# Side-chain replacements in a minibinder against a 2'-5' RNA ligase

Target, a 2'-5' RNA ligase from Eubacteriales: MADKALYVLAGYDDKTEAYLSGIQDKLYSLGFSGFHTKNIPMHITLGSFPCDKEEELKKLVRKTAYEVSAFDVTVNHVGIFGGAQVLFAAPDVSHDLLSLKERFGDSTNWTAHTTFLIDAPEVIYKALPHVMEDFSTFGGKITSLHLYEFFPTRHILAVNLKDSQTKSNPMDKR

Starting design, a 70-residue minibinder: RVYLFRVDEDYTIYVIDLDTGSVMFVKAKNKKDKKKKVLELVELLKEAAAEADDDDDGDGVSFNIIFNFN

Predicted starting complex, target first:
Amino acid sequence: MADKALYVLAGYDDKTEAYLSGIQDKLYSLGFSGFHTKNIPMHITLGSFPCDKEEELKKLVRKTAYEVSAFDVTVNHVGIFGGAQVLFAAPDVSHDLLSLKERFGDSTNWTAHTTFLIDAPEVIYKALPHVMEDFSTFGGKITSLHLYEFFPTRHILAVNLKDSQTKSNPMDKR
Amino acid sequence: RVYLFRVDEDYTIYVIDLDTGSVMFVKAKNKKDKKKKVLELVELLKEAAAEADDDDDGDGVSFNIIFNFN
């Protein structure tokens, strides 16, 4: 019995989303399709939970978004998991990222990642060079939290992190 | 197993095996050579996976892999 579950996701700003989803969209245009990656925005999974925790998680997500400011990430690696079944981008580990993760569970042995493709190993090995061709170190930003139920997909909550809405850079206004 | 890949501005390709902590690098001369080197690295990883594959559980993707792969 593969049960539905609740997922807390960290979301990116529009610039980071466009960069990562552009790489993913190139894979789709080349004929890669994978499993379960289409029509979900690029994200970092912070935790999964039983469905009976929905109200508790809504409160936790809202509280976290009130307390945690949007923060920068350096997305600087491409990676593969397991028997090469997952192809992903990974940020550097930072105090801000680990602190956010710890609000939703233990970060020991956690590898922060944003999935491009999930497929059989032979497919992942074919896709990897295409991602490497377009990928370079990218300065990104985490700006939101999301609560989802999968599957079927239900987007329960989206909340901006603190200060994600006040990001006019005074120096750029000259 | 978790492999990470990074390419620096000078076309040095780093491959990091997170399970062992090993770091390997290969220098490429230019963008064309980088593409060649990446393809060669992919073949090495496929060969390494084949040699370890006698009891590896690389079958089937569960929903948990999508969101909880760690």
């Amino acid at each position: 019995m593969a049960d539905k579950a609740l997922y807390v996701l960290a979301g990116y700003d529009d610039k980071t989303e466009a960069y990562l989803s552009g790489i993913q969209d190139k894979l789709y245009s080349l004929g890669f399709s994978g499993f379960h990656t289409k029509n979900i925005p690029m994200h970092i999974t912070l935790g999964s939970f039983p469905c009976d925790k929905e109200e508790e998680l809504k409160k936790l997500v809202r509280k976290t978004a009130y307390e945690v400011s949007a923060f920068d990430v350096t997305v600087n690696h491409v990676g593969i998991f397991g028997g090469a079944q997952v192809l992903f981008a990974a940020p550097d580990v930072s105090h801000d990222l680990l602190s956010l993760k710890e609000r939703f569970g233990d970060s020991t042995n956690w590898t922060a990642h944003t999935t491009f493709l999930i497929d059989a190993p032979e497919v992942i090995y074919k896709a990897l060079p295409h991602v490497m061709e377009d990928f370079s170190t990218f300065g990104g930003k985490i700006t939101s939290l999301h609560l989802y139920e999968f599957f079927p997909t239900r987007h329960i909550l989206a909340v901006n992190l603190k200060d994600s809405q006040t990001k006019s850079n005074p120096m750029d206004k000259r | 197993r978790v492999y990470l890949f990074r390419v620096d501005e000078d076309y040095t390709i780093y491959v990091i095996d997170l399970d062992t902590g090993s770091v390997m690098f290969v220098k490429a001369k230019n963008k064309k050579d980088k593409k060649k080197k990446v393809l060669e690295l992919v073949e090495l990883l496929k060969e390494a996976a084949a040699e370890a594959d006698d009891d590896d559980d690389g079958d089937g993707v569960s929903f948990n892999i999508i969101f909880n792969f760690n």

The site comprised a target strand spanning Asn76 to Phe81 and a nearby helical face bearing Tyr125, Leu128, Pro129 and Met132. The binder's first strand paired with that strand through backbone hydrogen bonds, its first helix lay against the helical face, and its C-terminal segment reached other target residues, including Tyr7 and Val86.

All structures and binding outcomes below were computed, and none was measured. Each trial modified the incumbent, the best design up to that point, and was compared with it.

## 1. Isoleucine 16 to threonine

Binding was evaluated for isoleucine 16 to threonine, which hurt predicted binding. Ile16, in the binder's second strand, had only grazed the target's His77, and the variant could not be placed reliably. So small a contact explained little; the polar threonine may have weakened the binder's own packing.

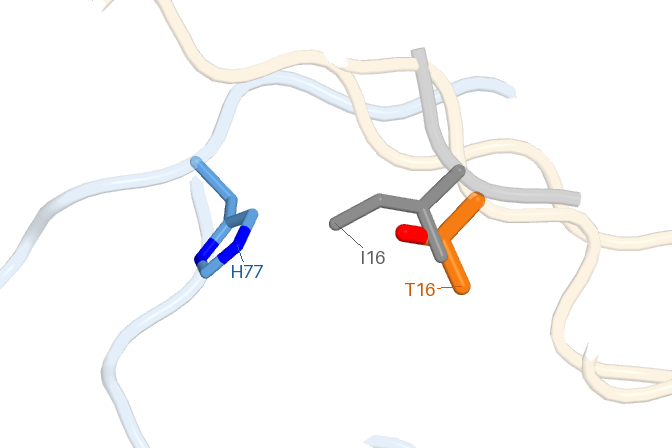
Isoleucine 16 to threonine near the target's His77, with the old side chain gray, the new one orange and target residues blue. In every panel, a dashed line is a polar contact in that particular model; some don't hold up in repeat predictions, and the text doesn't count them.

## 2. Leucine 45 to phenylalanine

The leucine 45 to phenylalanine variant was predicted to be a far worse binder than the incumbent. Leu45, in the first helix, had lain at the edge of contact with the target's Ile80 and Tyr125. No dependable complex emerged, possibly because a rigid ring did not fit where the binder's helix met these two parts of the site.

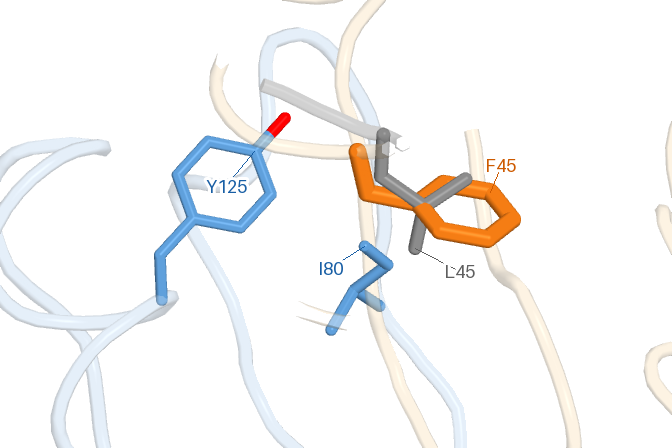
Leucine 45 to phenylalanine, overlaid on the earlier pose, with the target's Ile80 and Tyr125.

## 3. Asparagine 64 to isoleucine

When asparagine 64 was changed to isoleucine, predicted binding stayed about level. Neither residue at this second-helix position made a lasting target contact, so the added hydrophobic surface apparently found no partner. The incumbent was retained.

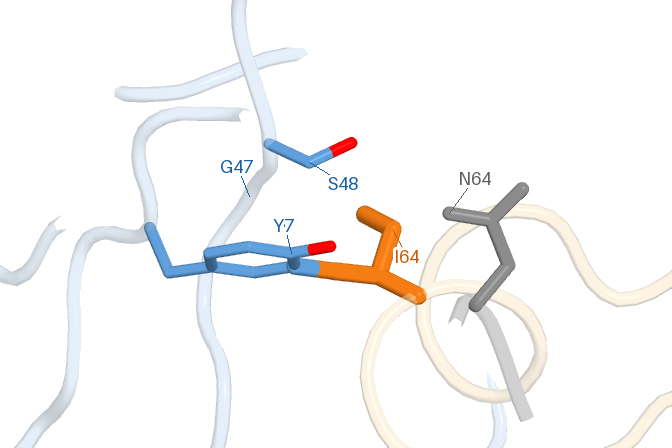
Asparagine 64 to isoleucine, with the target's Tyr7, Gly47 and Ser48.

## 4. Valine 42 to alanine

The outcome of valine 42 to alanine was a loss of predicted binding. From the first helix, Val42 had rested against the target's Tyr125, Leu128 and Pro129, whereas alanine reached only Pro129. Removing two methyl groups probably left this nonpolar patch underfilled, and a new contact between the binder's Lys35 and the target's Glu133 did not compensate.

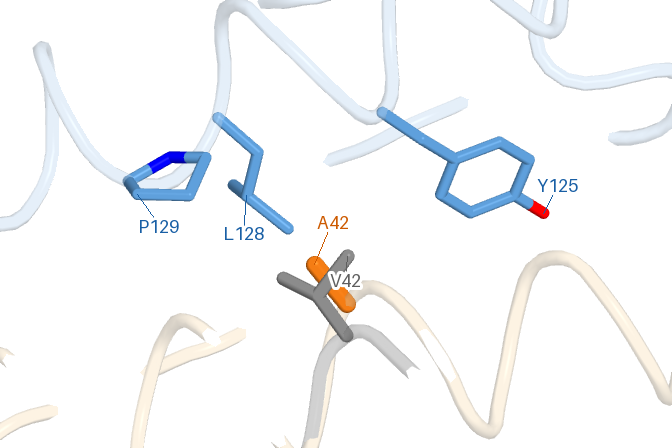
Valine 42 to alanine, with the target's Tyr125, Leu128 and Pro129.

## 5. Tyrosine 3 to threonine and arginine 6 to serine

With tyrosine 3 to threonine and arginine 6 to serine, the binder's modelled hold loosened greatly. In the first strand, Tyr3 had lain against the target's Ile80 and formed a backbone hydrogen bond with it. Arg6 had contacted the target's Asn76 and His77, hydrogen-bonding to the latter. The variant had no reliable placement. Shorter side chains may have left the strand pairing unsupported, although the two effects could not be separated.

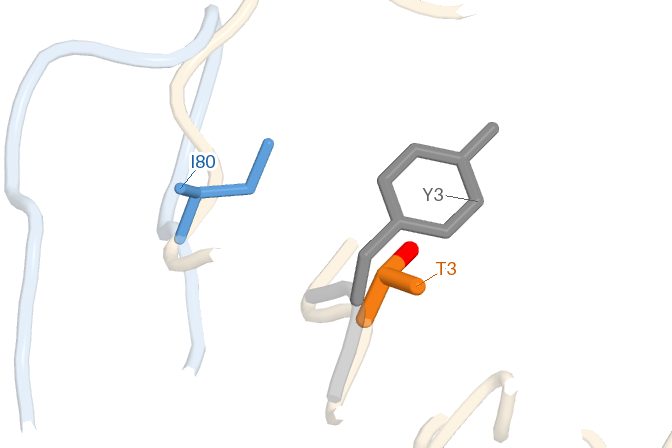
Tyrosine 3 to threonine, overlaid on the earlier pose, with the target's Ile80.

## 6. Lysine 46 to arginine and isoleucine 66 to valine

Lysine 46 to arginine with isoleucine 66 to valine neither helped nor hurt predicted binding appreciably. In the first helix, arginine kept lysine's contact with the target's Tyr125, consistent with both being long and positively charged. In the second helix, valine lost isoleucine's contact with the target's His36, suggesting that it mattered little. Neither replacement was kept.

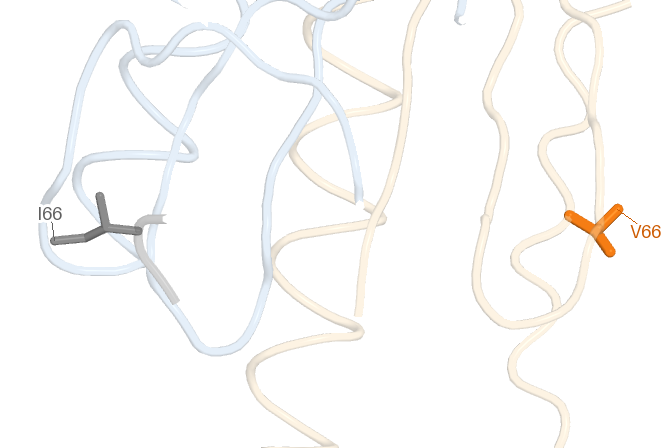
Isoleucine 66 to valine, with the old binder overlaid on the new pose and no target residue near enough to draw.

## 7. Valine 2 to tyrosine and alanine 49 to glutamate

The variant combining valine 2 to tyrosine and alanine 49 to glutamate was predicted to bind far worse than the incumbent. Val2, just before the first strand, had sat against the target's Phe81, while Ala49 in the first helix had brushed the target's Tyr125. The variant's position was uncertain. Crowding by the ring or an ill-placed negative charge could have been responsible.

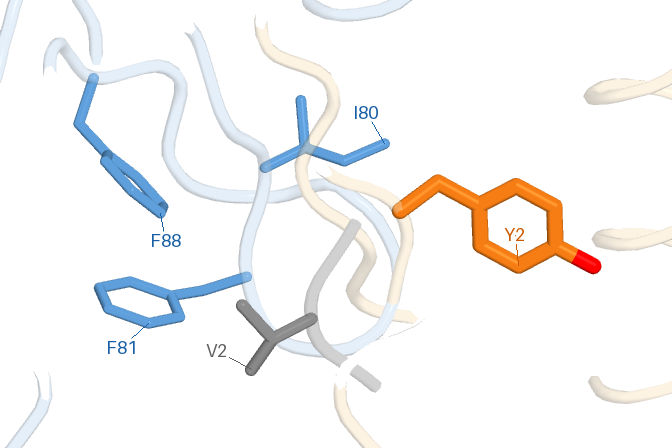
Valine 2 to tyrosine, overlaid on the earlier pose, with the target's Ile80, Phe81 and Phe88.

## 8. Leucine 18 to proline

When leucine 18 became proline, predicted binding fell sharply. Leu18, in the loop after the second strand, had made only marginal contact with the target's Thr111, and no reliable complex was obtained. Proline restricts the backbone and lacks an amide hydrogen, so a distorted binder fold seemed a likelier cause than the lost contact.

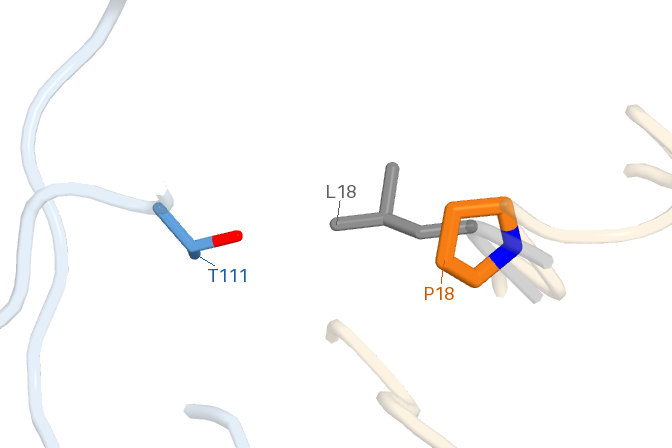
Leucine 18 to proline, with the target's Thr111.

## 9. Valine 7 to proline

The outcome of valine 7 to proline was a gain in predicted binding. Val7, in the first strand, had scarcely reached the target's Met132. Proline instead settled against the target's Phe135, and the binder's Ile13 gained contact with Met132. Proline rings often pack well against aromatic side chains, which may have contributed here. This variant became the incumbent.

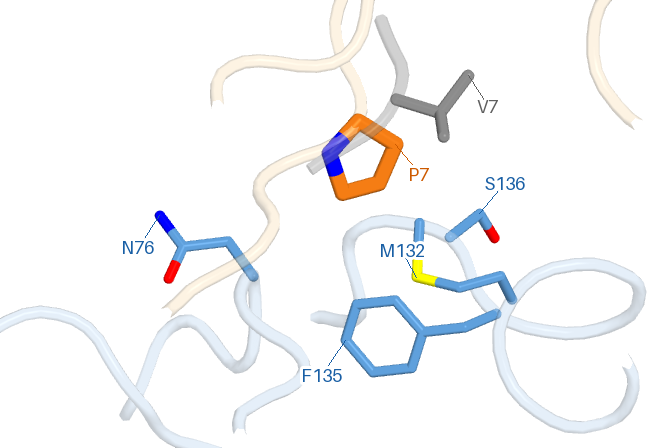
Valine 7 to proline, with the target's Asn76, Met132, Phe135 and Ser136.

## 10. Phenylalanine 5 to leucine

With phenylalanine 5 to leucine, the modelled hold on the target tightened. Leucine preserved this first-strand position's backbone hydrogen bond to the target's Val78 and its packing against Leu128 and Met132, but gave up packing against Val78. The contacts alone did not explain the gain; a smaller, more flexible hydrophobe may have fitted better between the target's strand and helix. Leu5 joined Pro7 in the incumbent.

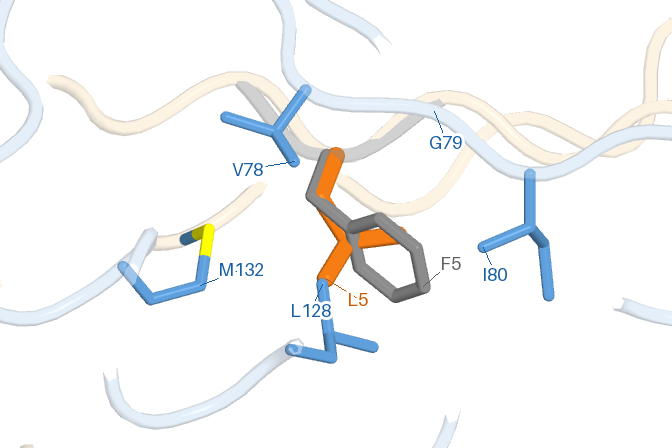
Phenylalanine 5 to leucine, with the target's Val78, Gly79, Ile80, Leu128 and Met132.

## 11. Lysine 34 to methionine

Binding was evaluated for lysine 34 to methionine, which severely hurt predicted binding. Both residues at this first-helix position only skimmed the target's Met132, yet the variant adopted a different pose. The local contact did not account for that shift, though removing a charge may have favored another arrangement.

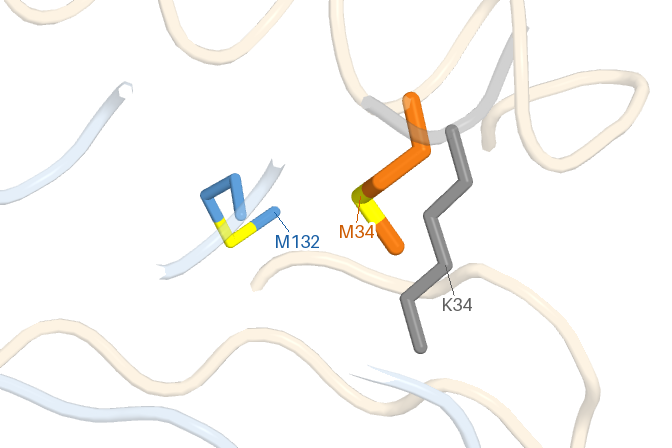
Lysine 34 to methionine, with the old binder overlaid on the new pose, beside the target's Met132.

## 12. Tyrosine 3 to tryptophan and leucine 5 to threonine

The variant carrying tyrosine 3 to tryptophan and leucine 5 to threonine was a far poorer predicted binder than the incumbent. These positions had supplied the backbone hydrogen bonds to the target's Ile80 and Val78, and the variant lacked a trustworthy placement. Tryptophan may have crowded Ile80, or threonine may have been too short and polar for the target's Leu128 and Met132.

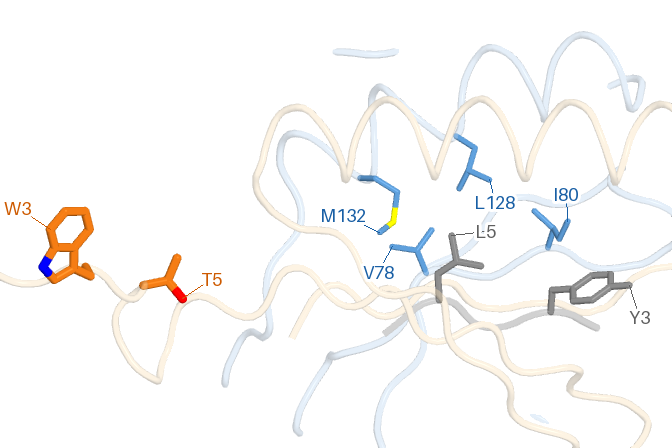
Tyrosine 3 to tryptophan and leucine 5 to threonine, overlaid on the earlier pose, with the target's Val78, Ile80, Leu128 and Met132.

## 13. Leucine 45 to lysine and asparagine 70 to histidine

When leucine 45 became lysine and asparagine 70 became histidine, predicted binding dropped steeply. Leu45 had lightly touched the target's Ile80, Tyr125 and Leu128, while the terminal Asn70 had no persistent contact. No reliable pose resulted. Together with trial 2, this suggested that position 45 needed a moderately sized, uncharged side chain, although a role for histidine was not excluded.

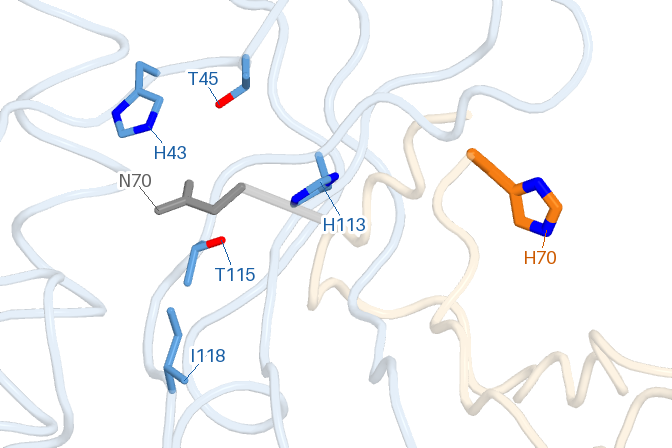
Asparagine 70 to histidine, overlaid on the earlier pose, with the target's His43, Thr45, His113, Thr115 and Ile118.

## 14. Isoleucine 65 to methionine and phenylalanine 69 to glutamine

The outcome of isoleucine 65 to methionine with phenylalanine 69 to glutamine was improved predicted binding. In the second helix, Ile65 had contacted the target's Gly82 and Val86, and methionine kept only Gly82. In the terminal loop, Phe69 had lain against the target's Phe81, whereas glutamine met Thr111. These flexible side chains may have let the segment settle more easily, but neither could be credited alone. Both entered the incumbent.

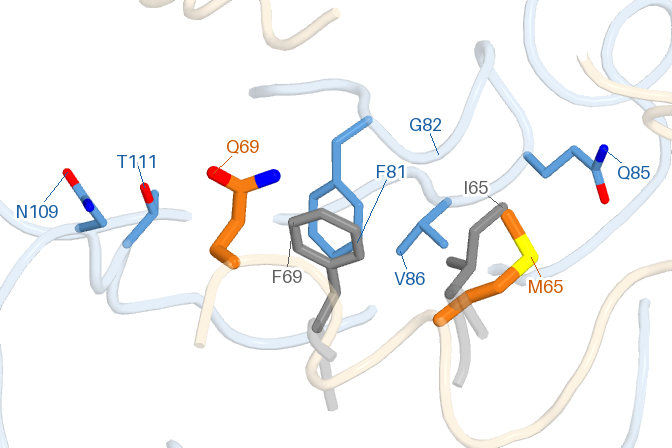
Isoleucine 65 to methionine and phenylalanine 69 to glutamine, with the old binder overlaid on the new pose, among the target's Phe81, Gly82, Gln85, Val86, Asn109 and Thr111.

## 15. Valine 61 to phenylalanine and glutamine 69 to tyrosine

With valine 61 to phenylalanine and glutamine 69 to tyrosine, the modelled hold was essentially unchanged. Loop residue Val61 had made no consistent contact, and phenylalanine just reached the target's Gly82 and Gln85. Tyr69 exchanged the target's Thr111 for Phe81 and a backbone hydrogen bond with His113. The new contacts brought no net benefit, suggesting that position 69 tolerated different partners. The incumbent stood.

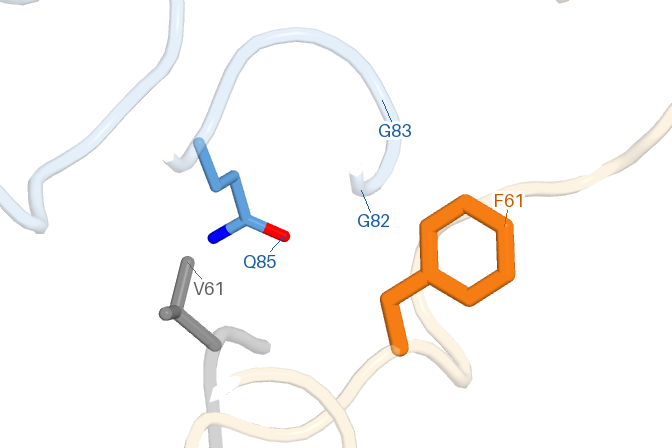
Valine 61 to phenylalanine, with the old binder overlaid on the new pose, beside the target's Gly82, Gly83 and Gln85.

## 16. Proline 7 to asparagine and phenylalanine 63 to isoleucine

Binding was evaluated for proline 7 to asparagine with phenylalanine 63 to isoleucine, which greatly hurt predicted binding. Asn7 traded packing against the target's Phe135 for a hydrogen bond to the backbone of Met132. In the second helix, Ile63 lost phenylalanine's contact with the target's Phe151. The binder's Leu5 and Val42 also left the target's Leu128, and its Ile13 left Met132. The hydrogen bond apparently could not offset so much lost nonpolar packing, whichever replacement caused it.

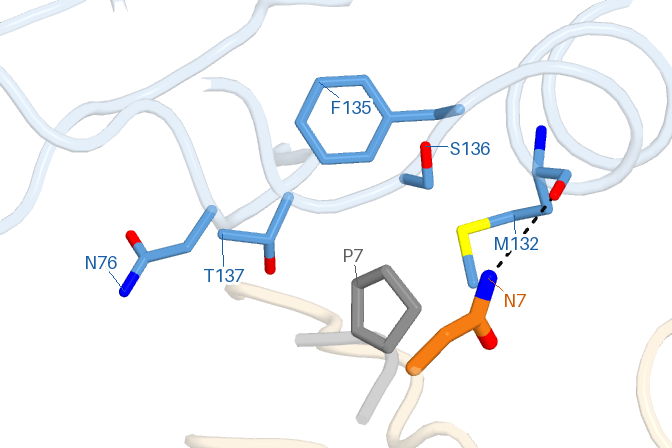
Proline 7 to asparagine, with the target's Asn76, Met132, Phe135, Ser136 and Thr137.

## Final design and requirements of the site

The best design came from trial 14: RVYLLRPDEDYTIYVIDLDTGSVMFVKAKNKKDKKKKVLELVELLKEAAAEADDDDDGDGVSFNMIFNQN

It carried Leu5, Pro7, Met65 and Gln69, had a confidently modelled interface, and was predicted to bind far better than the starting design.

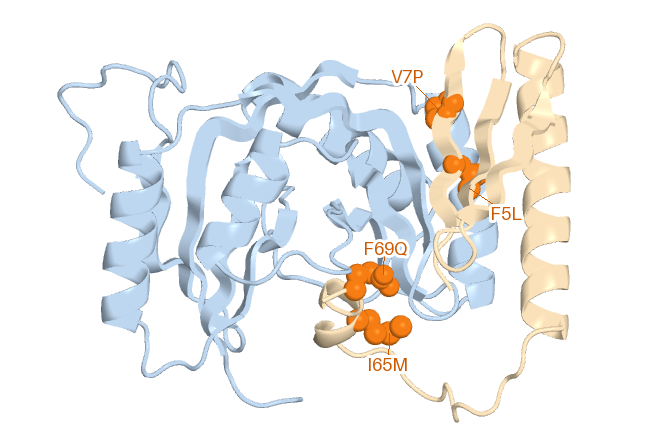
The final complex, with the target pale blue, the binder pale orange and side chains differing from the start as orange spheres.

The predictions favored a binder strand paired with the target's Ile80 and Val78 through positions 3 and 5, flanked by Val2, Leu4 and Arg6. Tyrosine was retained at position 3, though its alternatives were only tested in pairs. Leucine was preferred to phenylalanine at position 5, and proline to valine at position 7, beside the target's Phe135.

The target's helical face favored nonpolar cover from the binder's Leu5, Ile13, Val38, Leu39 and Val42, with leucine at position 45 and a long lysine or arginine at position 46. The binder's C-terminal segment was more permissive: Met65 and Gln69 were favored as a pair, while Phe63 against the target's Phe151 appeared worth keeping.

The predictions argued against shrinking the binder's Val42, enlarging or possibly charging Leu45, and trading nonpolar packing for an isolated hydrogen bond. They also disfavored threonine at position 16, proline at 18 and methionine at 34, where the original residues made little contact with the target yet still mattered.